# Nanobody swaps against profilin

The surface of profilin that this nanobody covers is formed by helices near the two ends of the target chain, together with the chain tips beside them. It mixes aromatic and aliphatic side chains with polar ones.

Target sequence: MSWQSYVDNQICPNVQCNLAVIANIQDGAVWAKFEKDDRKINPSEMKTIAETITNNPEKFLETGIIIGGEKYICIQADNQLVRGRRGSSALCIVATNTCLLAAATIDGFPPGQLNNVIEKLGDYLRSNNY

Starting nanobody: QWQLVESGGGLVQAGGSLRLSCTASGFTVSRYAMAWYRQTAGNEREWVAFITTAGFLFYAKSVKGRFTISRDNAKNTVYLQMNSLKPEDTAVYYCATGPEPPPDVKIDHWGQGTPVTVSS

The predicted pose of the binder on its target:
């Protein structure tokens, strides 16, 4: 049983996404991923996200969120939740004590459905001491 | 005290189906994470499927799309429906329980196992 099982069983079946990632909250080290449509998750992007959400989440409002080689406009950010948009594509990032969970949708997928999947999974992990 | 008893194993031809059952006593299956593992001779037990207390379902890559885990709380029983069986699914299948979800699953209790043989 692995972190990849969350990507494969909980995220990808419920969200039409072109990327999904679970990473270490402390340093952004990638534990599991899904990449589609030439999206490639960069370790330096993940390290920056982990540091920013932990230490200075409001910085996302200035810089945007760079993940999978694309920049998303930040709609809201705090230490546990970052939501972004790029055209009709949405991004949701949640942080727990242990990990980051992130997914970005293909064009036109409802942002509310993305948010519901990722945030409920974050809540579940927090309730189990992650 | 806590017991898990598997049944439903047997011999089946490739392409066939089996339904394994795991009946629990001493605890309520809905209050714990429940899993199926399998083991071939000389190897470590391999995770197959997992159901959380919240109802999240997880499958190993090798069985996803073919196997389904489910729970019947009234019968205090967990099932593994195995479809499109392959010879490589041949193993002893174990029901298991533990409090922790993936990825840090710690199994507290094991059943005795039910053998499944898939012939070509």
């Amino acid at each position: 049983m692995s972190w990849q099982s969350y990507v494969d069983n909980q995220i990808c079946p419920n969200v039409q996404c072109n990327l999904a990632v679970i990473a270490n909250i402390q340093d952004g080290a990638v534990w599991a991923k899904f990449e589609k449509d030439d999206r490639k998750i960069n370790p330096s992007e993940m390290k920056t996200i982990a540091e920013t959400i932990t230490n200075n989440p409001e910085k996302f409002l200035e810089t945007g969120i760079i993940i999978g080689g694309e920049k998303y406009i930040c709609i809201q950010a705090d230490n546990q939740l970052v939501r972004g948009r790029r055209g009709s594509s949405a991004l949701c990032i949640v942080a727990t004590n242990t990990c980051l969970l992130a997914a970005a949708t293909i064009d036109g997928f409802p942002p509310g459905q993305l948010n519901n999947v990722i945030e409920k999974l974050g809540d579940y992990l927090r309730s189990n001491n992650y | 005290q806590w017991q898990l008893v598997e049944s439903g194993g047997g011999l089946v031809q490739a392409g066939g189906s089996l339904r394994l059952s795991c009946t629990a006593s001493g605890f309520t299956v809905s209050r714990y994470a429940m899993a199926w593992y399998r083991q071939t001779a000389g190897n470590e037990r391999e995770w197959v499927a997992f159901i959380t207390t919240a109802g999240f379902l997880f499958y190993a890559k090798s069985v996803k799309g073919r196997f389904t885990i489910s729970r019947d709380n009234a019968k205090n029983t967990v099932y593994l429906q195995m479809n499109s069986l392959k010879p490589e699914d041949t193993a002893v299948y174990y029901c298991a329980t533990g409090p922790e979800p993936p990825p840090d699953v710690k199994i507290d209790h094991w059943g005795q196992g039910t053998p499944v043989t898939v012939s070509s």

Every structure and every change in binding described here is computed, not measured. Residues are numbered sequentially along each chain, not by an antibody scheme. Each trial makes its swaps in the template, the best binder so far, and is judged against it.

1. Binder T52 and A54, in CDR2, rest against target Y124, while P99 in CDR3 has no lasting contact. Do T to L at position 52, A to F at position 54 and P to R at position 99 make the binder stick better? Result: Yes, predicted binding improves greatly, and this becomes the template. L52 stays on target Y124, F54 spreads across target D123, Y124 and S127, and binder F56 gains target K120. R99 finds no steady partner. More hydrophobic cover for the tyrosine may help, but no single swap can take the credit.

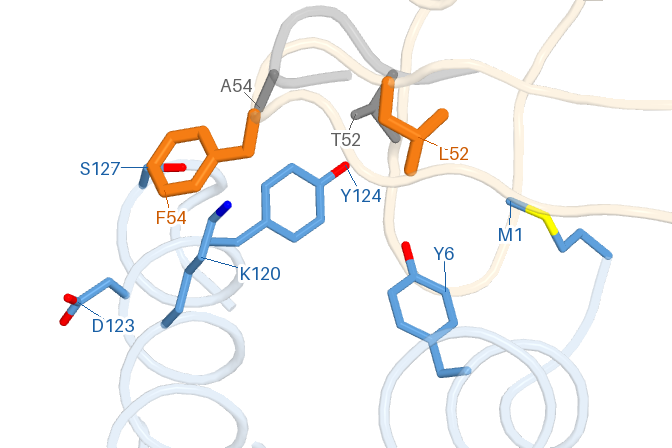
A to F at position 54 and T to L at position 52, with old side chains gray, new ones orange, and target residues, including D123, Y124 and S127, blue. Here and below, any dashes link polar atoms that lie close in one sampled model; the text follows the consensus of the predictions, so the two can differ.

2. Binder F50, in CDR2, lies against target M1. What's the verdict on F to W at position 50? Result: Unfavourable, with much weaker predicted binding. W50 still meets target M1, and binder W47 joins it, so the contacts do not explain the loss. The larger ring may simply fit poorly.

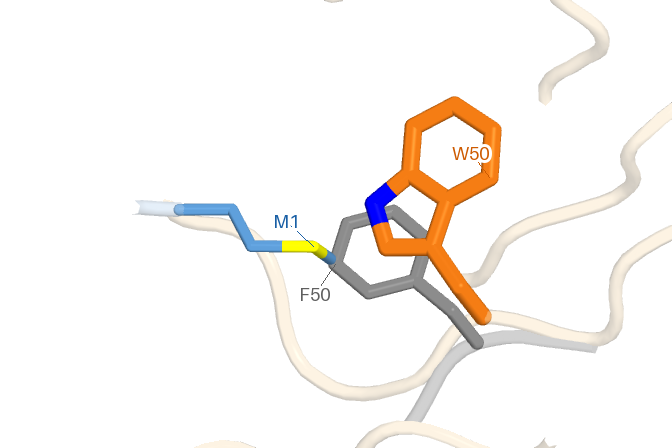
F to W at position 50, beside target M1.

3. Target Y124 touches binder L52, grazes T53 and hydrogen-bonds with E100 in CDR3. Say we engineer L to T at position 52, T to S at position 53 and E to D at position 100: gain, loss or no real change? Result: A large predicted loss. The variant cannot be placed reliably on the target, so its contacts are unknown. Each swap shortens a side chain around the same tyrosine, which may leave it poorly covered.

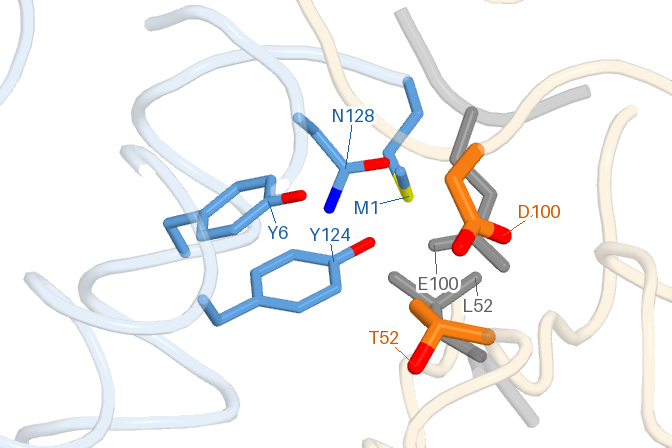
L to T at position 52 and E to D at position 100, with target Y6, Y124 and N128.

4. In the template, P101 of CDR3 has no persistent target contact. Is P to R at position 101 likely to make the binder stickier? Result: Yes, it is predicted to be stickier, and R101 enters the template. The arginine only brushes target Y130, while binder W47 regains target M1 and binder P102 leaves target W3. With so little direct contact, the benefit may come from freeing the backbone of proline's constraint.

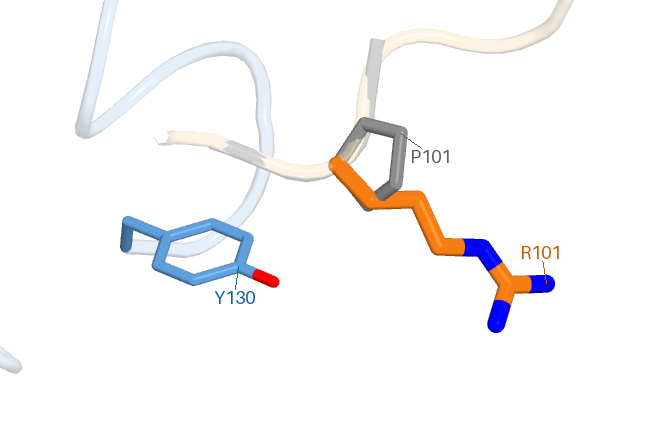
P to R at position 101, near target Y130.

5. Binder F56 spans both helices, at target Q10, K120, L121 and Y124. In CDR3, P102 meets target Y124, L125, N128 and Y130, and P103 meets target S2, W3 and Y6. Do F to N at position 56, P to Y at position 102 and P to I at position 103 improve binding? Result: No, predicted binding is far worse, and no dependable complex emerges. Losing a bridging ring and two rigid prolines together plausibly costs both packing and loop shape.

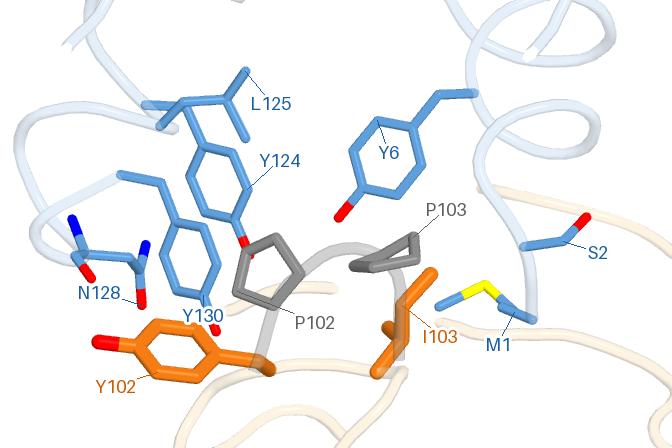
P to Y at position 102 and P to I at position 103, laid onto the template's pose near target Y6, Y124 and Y130.

6. Binder F58, in CDR2, lies along target M1, S5, Y6, N9 and Q10, while binder P102 and P103 cover the target's chain ends. What's the verdict on F to M at position 58, P to I at position 102 and P to Q at position 103? Result: Unfavourable, with far weaker binding expected. The binder's placement is uncertain. Open chains may match this surface less well than rigid rings, though the swaps cannot be judged separately.

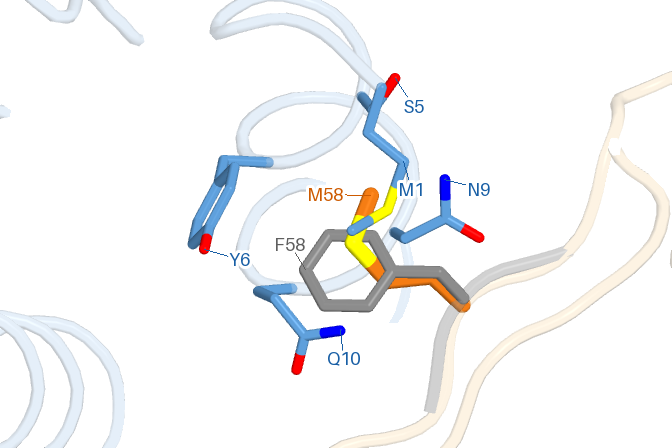
F to M at position 58, laid onto the template's pose beside target M1, S5, Y6, N9 and Q10.

7. Binder Y59, in CDR2, hydrogen-bonds through its backbone to target N9. Say we make Y to L at position 59: gain, loss or no real change? Result: No real change is predicted, and the template keeps Y59. Leucine makes the same bond, presumably because it offers the same backbone groups.

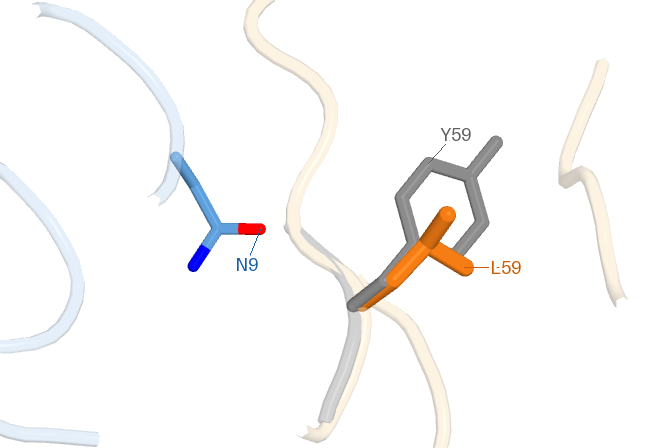
Y to L at position 59, beside target N9.

8. The backbone of binder L57 bonds to target Q10, while binder F58 lies on the target's N-terminal helix and P102 on its C-terminal end. Are L to F at position 57, F to Y at position 58 and P to Q at position 102 likely to make the binder stickier? Result: No, it is predicted to be far less sticky, with no trustworthy pose. New polar groups at two packing sites could be costly if they are buried without partners.

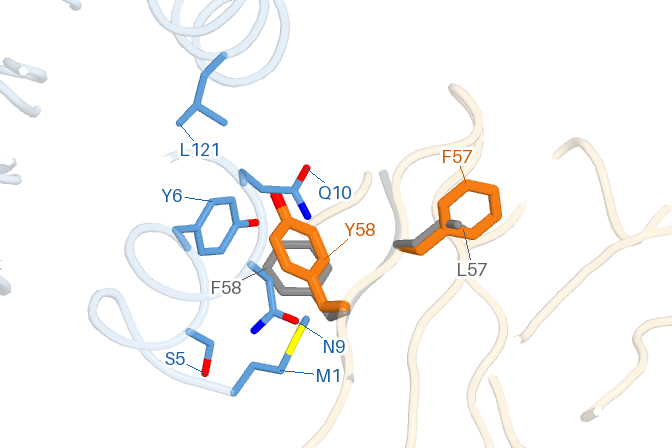
F to Y at position 58 and L to F at position 57, laid onto the template's pose near target Y6, N9 and Q10.

9. Binder L52 touches target Y124, F58 covers the target's N-terminal helix, and Y59 bonds to target N9. Do L to G at position 52, F to H at position 58 and Y to P at position 59 make the binder stick better? Result: No, computed binding is much worse. H58 adds hydrogen bonds to target S5 and Q10, but G52 loses target Y124 and P59 loses the bond to target N9. Glycine has no side chain and proline no backbone NH, and the new bonds apparently cannot compensate.

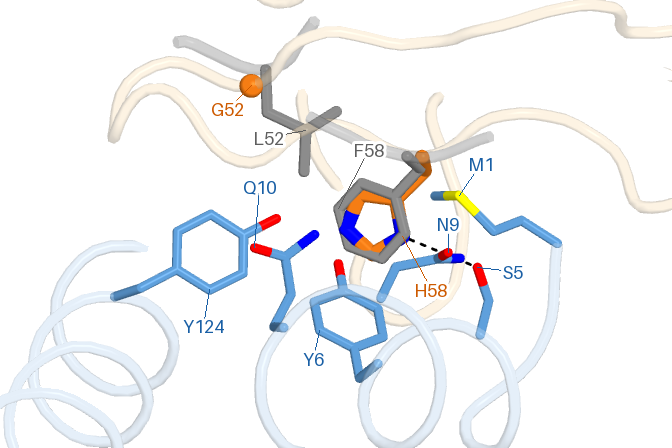
F to H at position 58 and L to G at position 52, with target S5, Q10 and Y124.

10. Binder F56 and P102 both meet target Y124, while D104 in CDR3 just reaches target M1. What's the verdict on F to N at position 56, P to M at position 102 and D to E at position 104? Result: Unfavourable, with much weaker predicted binding and no settled placement. As in trial 5, F56 and P102 go together, so lost packing is a likely cause, but their shares remain unknown.

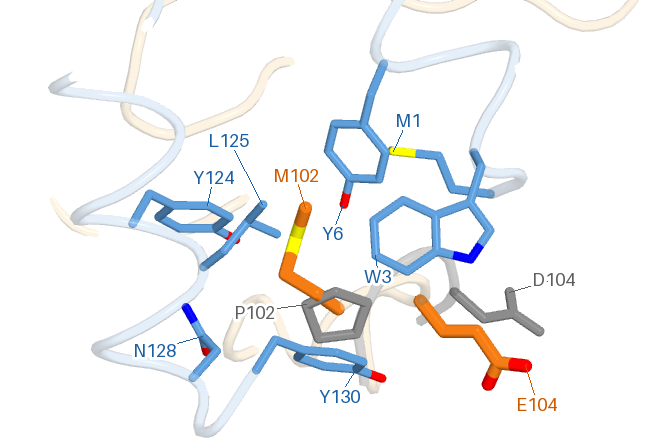
P to M at position 102 and D to E at position 104, with target M1, Y124 and Y130.

11. Binder R31, in CDR1, has no regular partner, while L52 and E100 both touch target Y124. Say we engineer R to N at position 31, L to V at position 52 and E to D at position 100: gain, loss or no real change? Result: No real change in predicted binding, so the template stands. V52 and D100 keep those contacts, including the hydrogen bond from position 100. Since aspartate is tolerated here, the loss in trial 3 more likely involves T52 or S53.

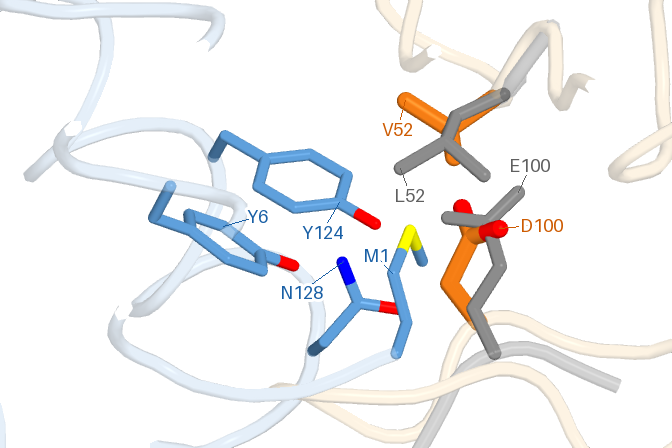
E to D at position 100 and L to V at position 52, with target Y6, Y124 and N128.

12. Binder L57 bonds to target Q10, and binder F58 and P103 both contact target Y6 and its neighbours. Are L to Y at position 57, F to W at position 58 and P to E at position 103 likely to make the binder stickier? Result: No, the prediction is far less sticky, and the complex is too uncertain to read. Extra bulk against the helix, or a charge beside target W3 and Y6, could be responsible.

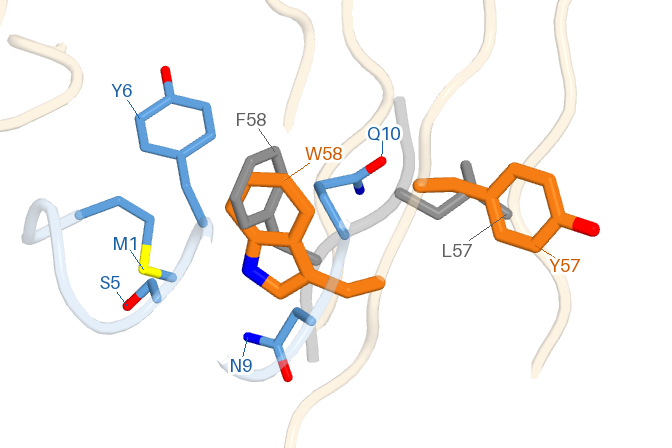
F to W at position 58 and L to Y at position 57, with target Y6, N9 and Q10.

13. Target M1 rests against binder F50 and skims V105 of CDR3, while binder E100 bonds to target Y124. Do F to L at position 50, E to R at position 100 and V to T at position 105 improve binding? Result: No, modelled binding is far worse. Without a reliable pose, poorer cover for the methionine and an ill-fitting arginine are only possibilities.

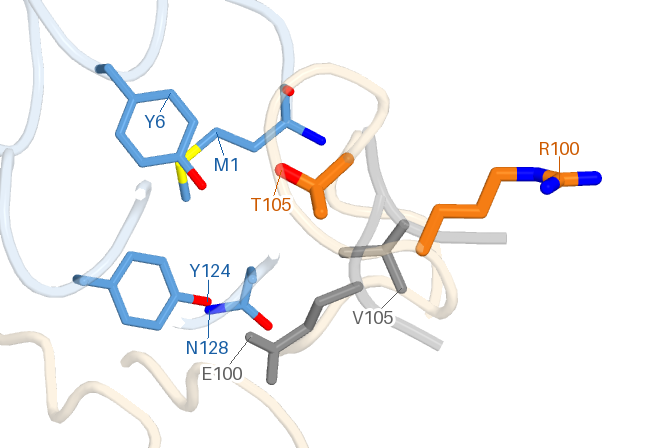
V to T at position 105 and E to R at position 100, with target M1, Y6 and Y124.

14. Binder R101 makes glancing contact with target Y130. What's the verdict on R to T at position 101? Result: Neutral. Predicted binding is about the same, and R101 stays. Threonine touches target Y130 just as lightly, suggesting that trial 4 owes more to removing proline than to adding charge.

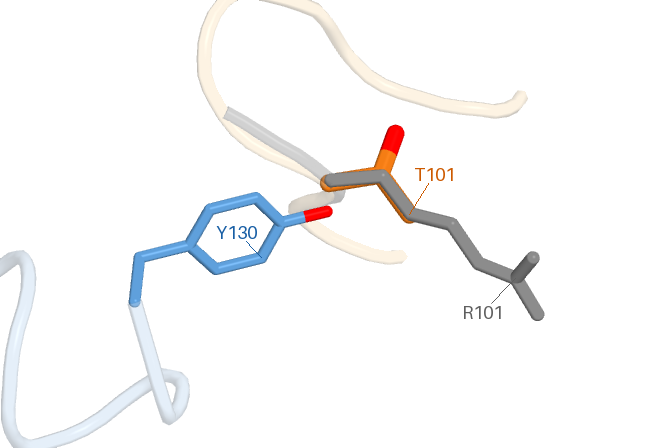
R to T at position 101, near target Y130.

15. Binder F54 covers target D123 and Y124, F56 bridges the helices, and F58 lines the N-terminal one. Say we make F to Y at position 54, F to L at position 56 and F to I at position 58: gain, loss or no real change? Result: A large computed loss. Y54 adds target S127 and I58 keeps the same partners, but L56 no longer reaches target K120 or L121. Smaller, branched side chains probably fill this surface less well than flat rings.

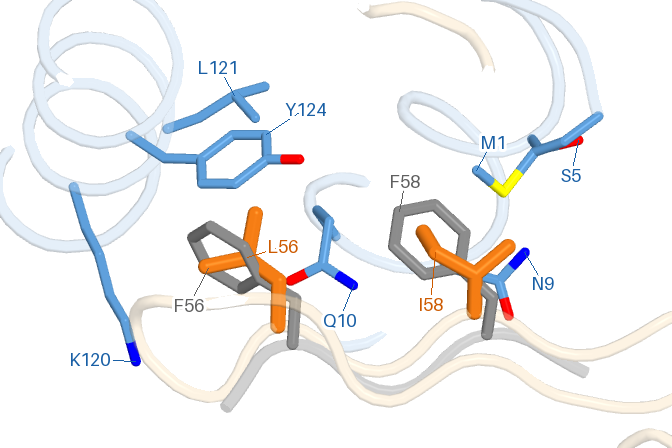
F to I at position 58 and F to L at position 56, with target Q10, K120, L121 and Y124.

16. Binder F58 sits among target M1, S5, Y6, N9 and Q10. Is F to W at position 58, on its own, likely to make the binder stickier? Result: No, it is expected to be much less sticky. W58 loses target S5, and the hydrogen bonds from binder Y59 to target N9 and from framework K64 to the backbone of target D8 disappear. The bigger ring seems to push its neighbours off the helix, so being aromatic is not enough here.

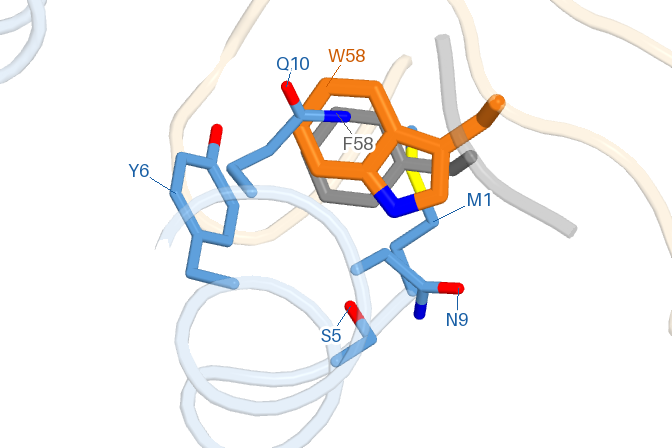
F to W at position 58, among target M1, S5, Y6, N9 and Q10.

17. Binder T53 grazes target Y124, F54 covers it along with target D123, and E100 hydrogen-bonds to the tyrosine. Do T to L at position 53, F to Y at position 54 and E to M at position 100 make the binder stick better? Result: No, predicted binding falls sharply. L53 has no stable contact, Y54 loses target D123, and M100 touches target Y124 and N128 without a hydrogen bond. The tyrosine's hydroxyl may be left wanting a polar partner.

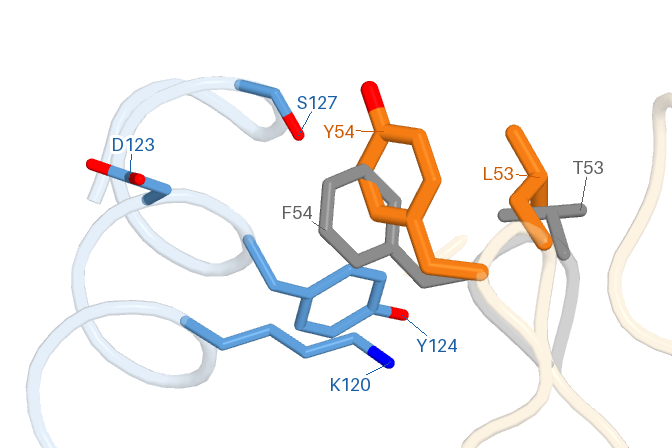
F to Y at position 54 and T to L at position 53, with target K120, D123, Y124 and S127.

18. Binder Y32, in CDR1, has no sustained contact, while F54 lies over target D123 and Y124 and E100 bonds to the latter. What's the verdict on Y to N at position 32, F to A at position 54 and E to Y at position 100? Result: Favourable. Predicted binding improves, and this becomes the template. Y100 lies against target Y124 and N128 and hydrogen-bonds to target Y6. A54 still touches target Y124, which now hydrogen-bonds with binder T53. Linking both helices through Y100 may explain the gain, though that swap is not isolated, and a ring at position 54 appears dispensable.

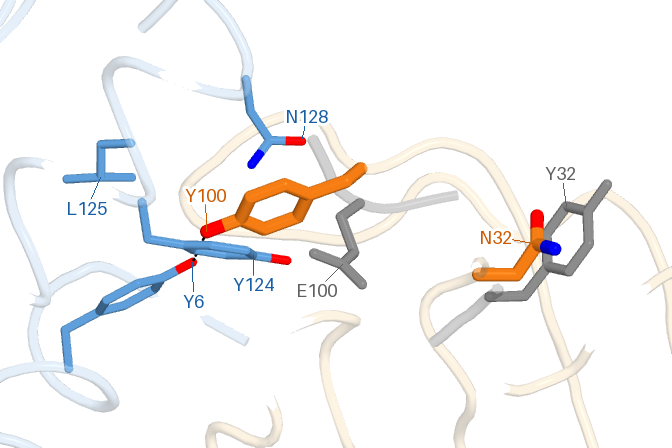
E to Y at position 100 and Y to N at position 32, with target Y6, Y124, L125 and N128.

The best design overall comes from trial 18 and is predicted to bind far better than the start, with a confidently modelled interface. It carries N32, L52, R99, Y100 and R101, with position 54 back at alanine.

Final nanobody: QWQLVESGGGLVQAGGSLRLSCTASGFTVSRNAMAWYRQTAGNEREWVAFILTAGFLFYAKSVKGRFTISRDNAKNTVYLQMNSLKPEDTAVYYCATGRYRPPDVKIDHWGQGTPVTVSS

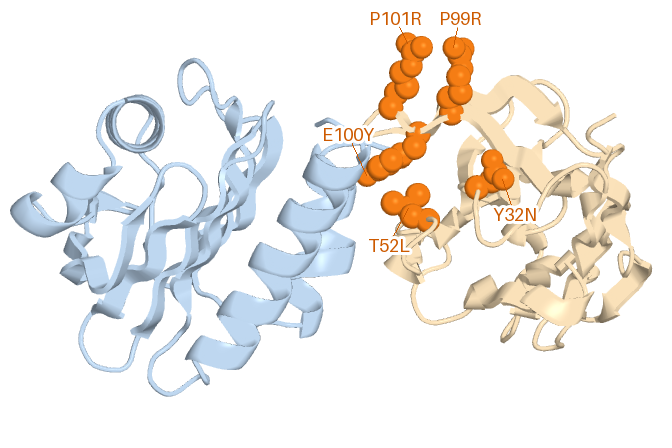
The whole final complex, with profilin pale blue, the nanobody pale orange, and side chains that differ from the start as orange spheres.

So what does this target want from a binder? In CDR2, the predictions favour phenylalanine at position 58 along the N-terminal helix, at 56 across both helices, and at 50 against target M1. Around target Y124 they favour a hydrophobic L or V at binder position 52 and a hydrogen-bond partner such as T53, while 54 can stay small. Binder positions 57 and 59 bond through their backbones, and 59 accepts leucine as readily as tyrosine.

In CDR3, the favoured design has tyrosine at 100 reaching both helices, arginine in place of proline at 101, where threonine does about as well, and prolines at 102 and 103 against target W3, Y6 and Y130. The clearest thing to avoid is tryptophan at binder position 50 or 58, since each alone sharply weakens predicted binding. Replacing F56, P102 or P103, or putting glycine at 52 or proline at 59, also looks risky, though that evidence comes only from combined swaps.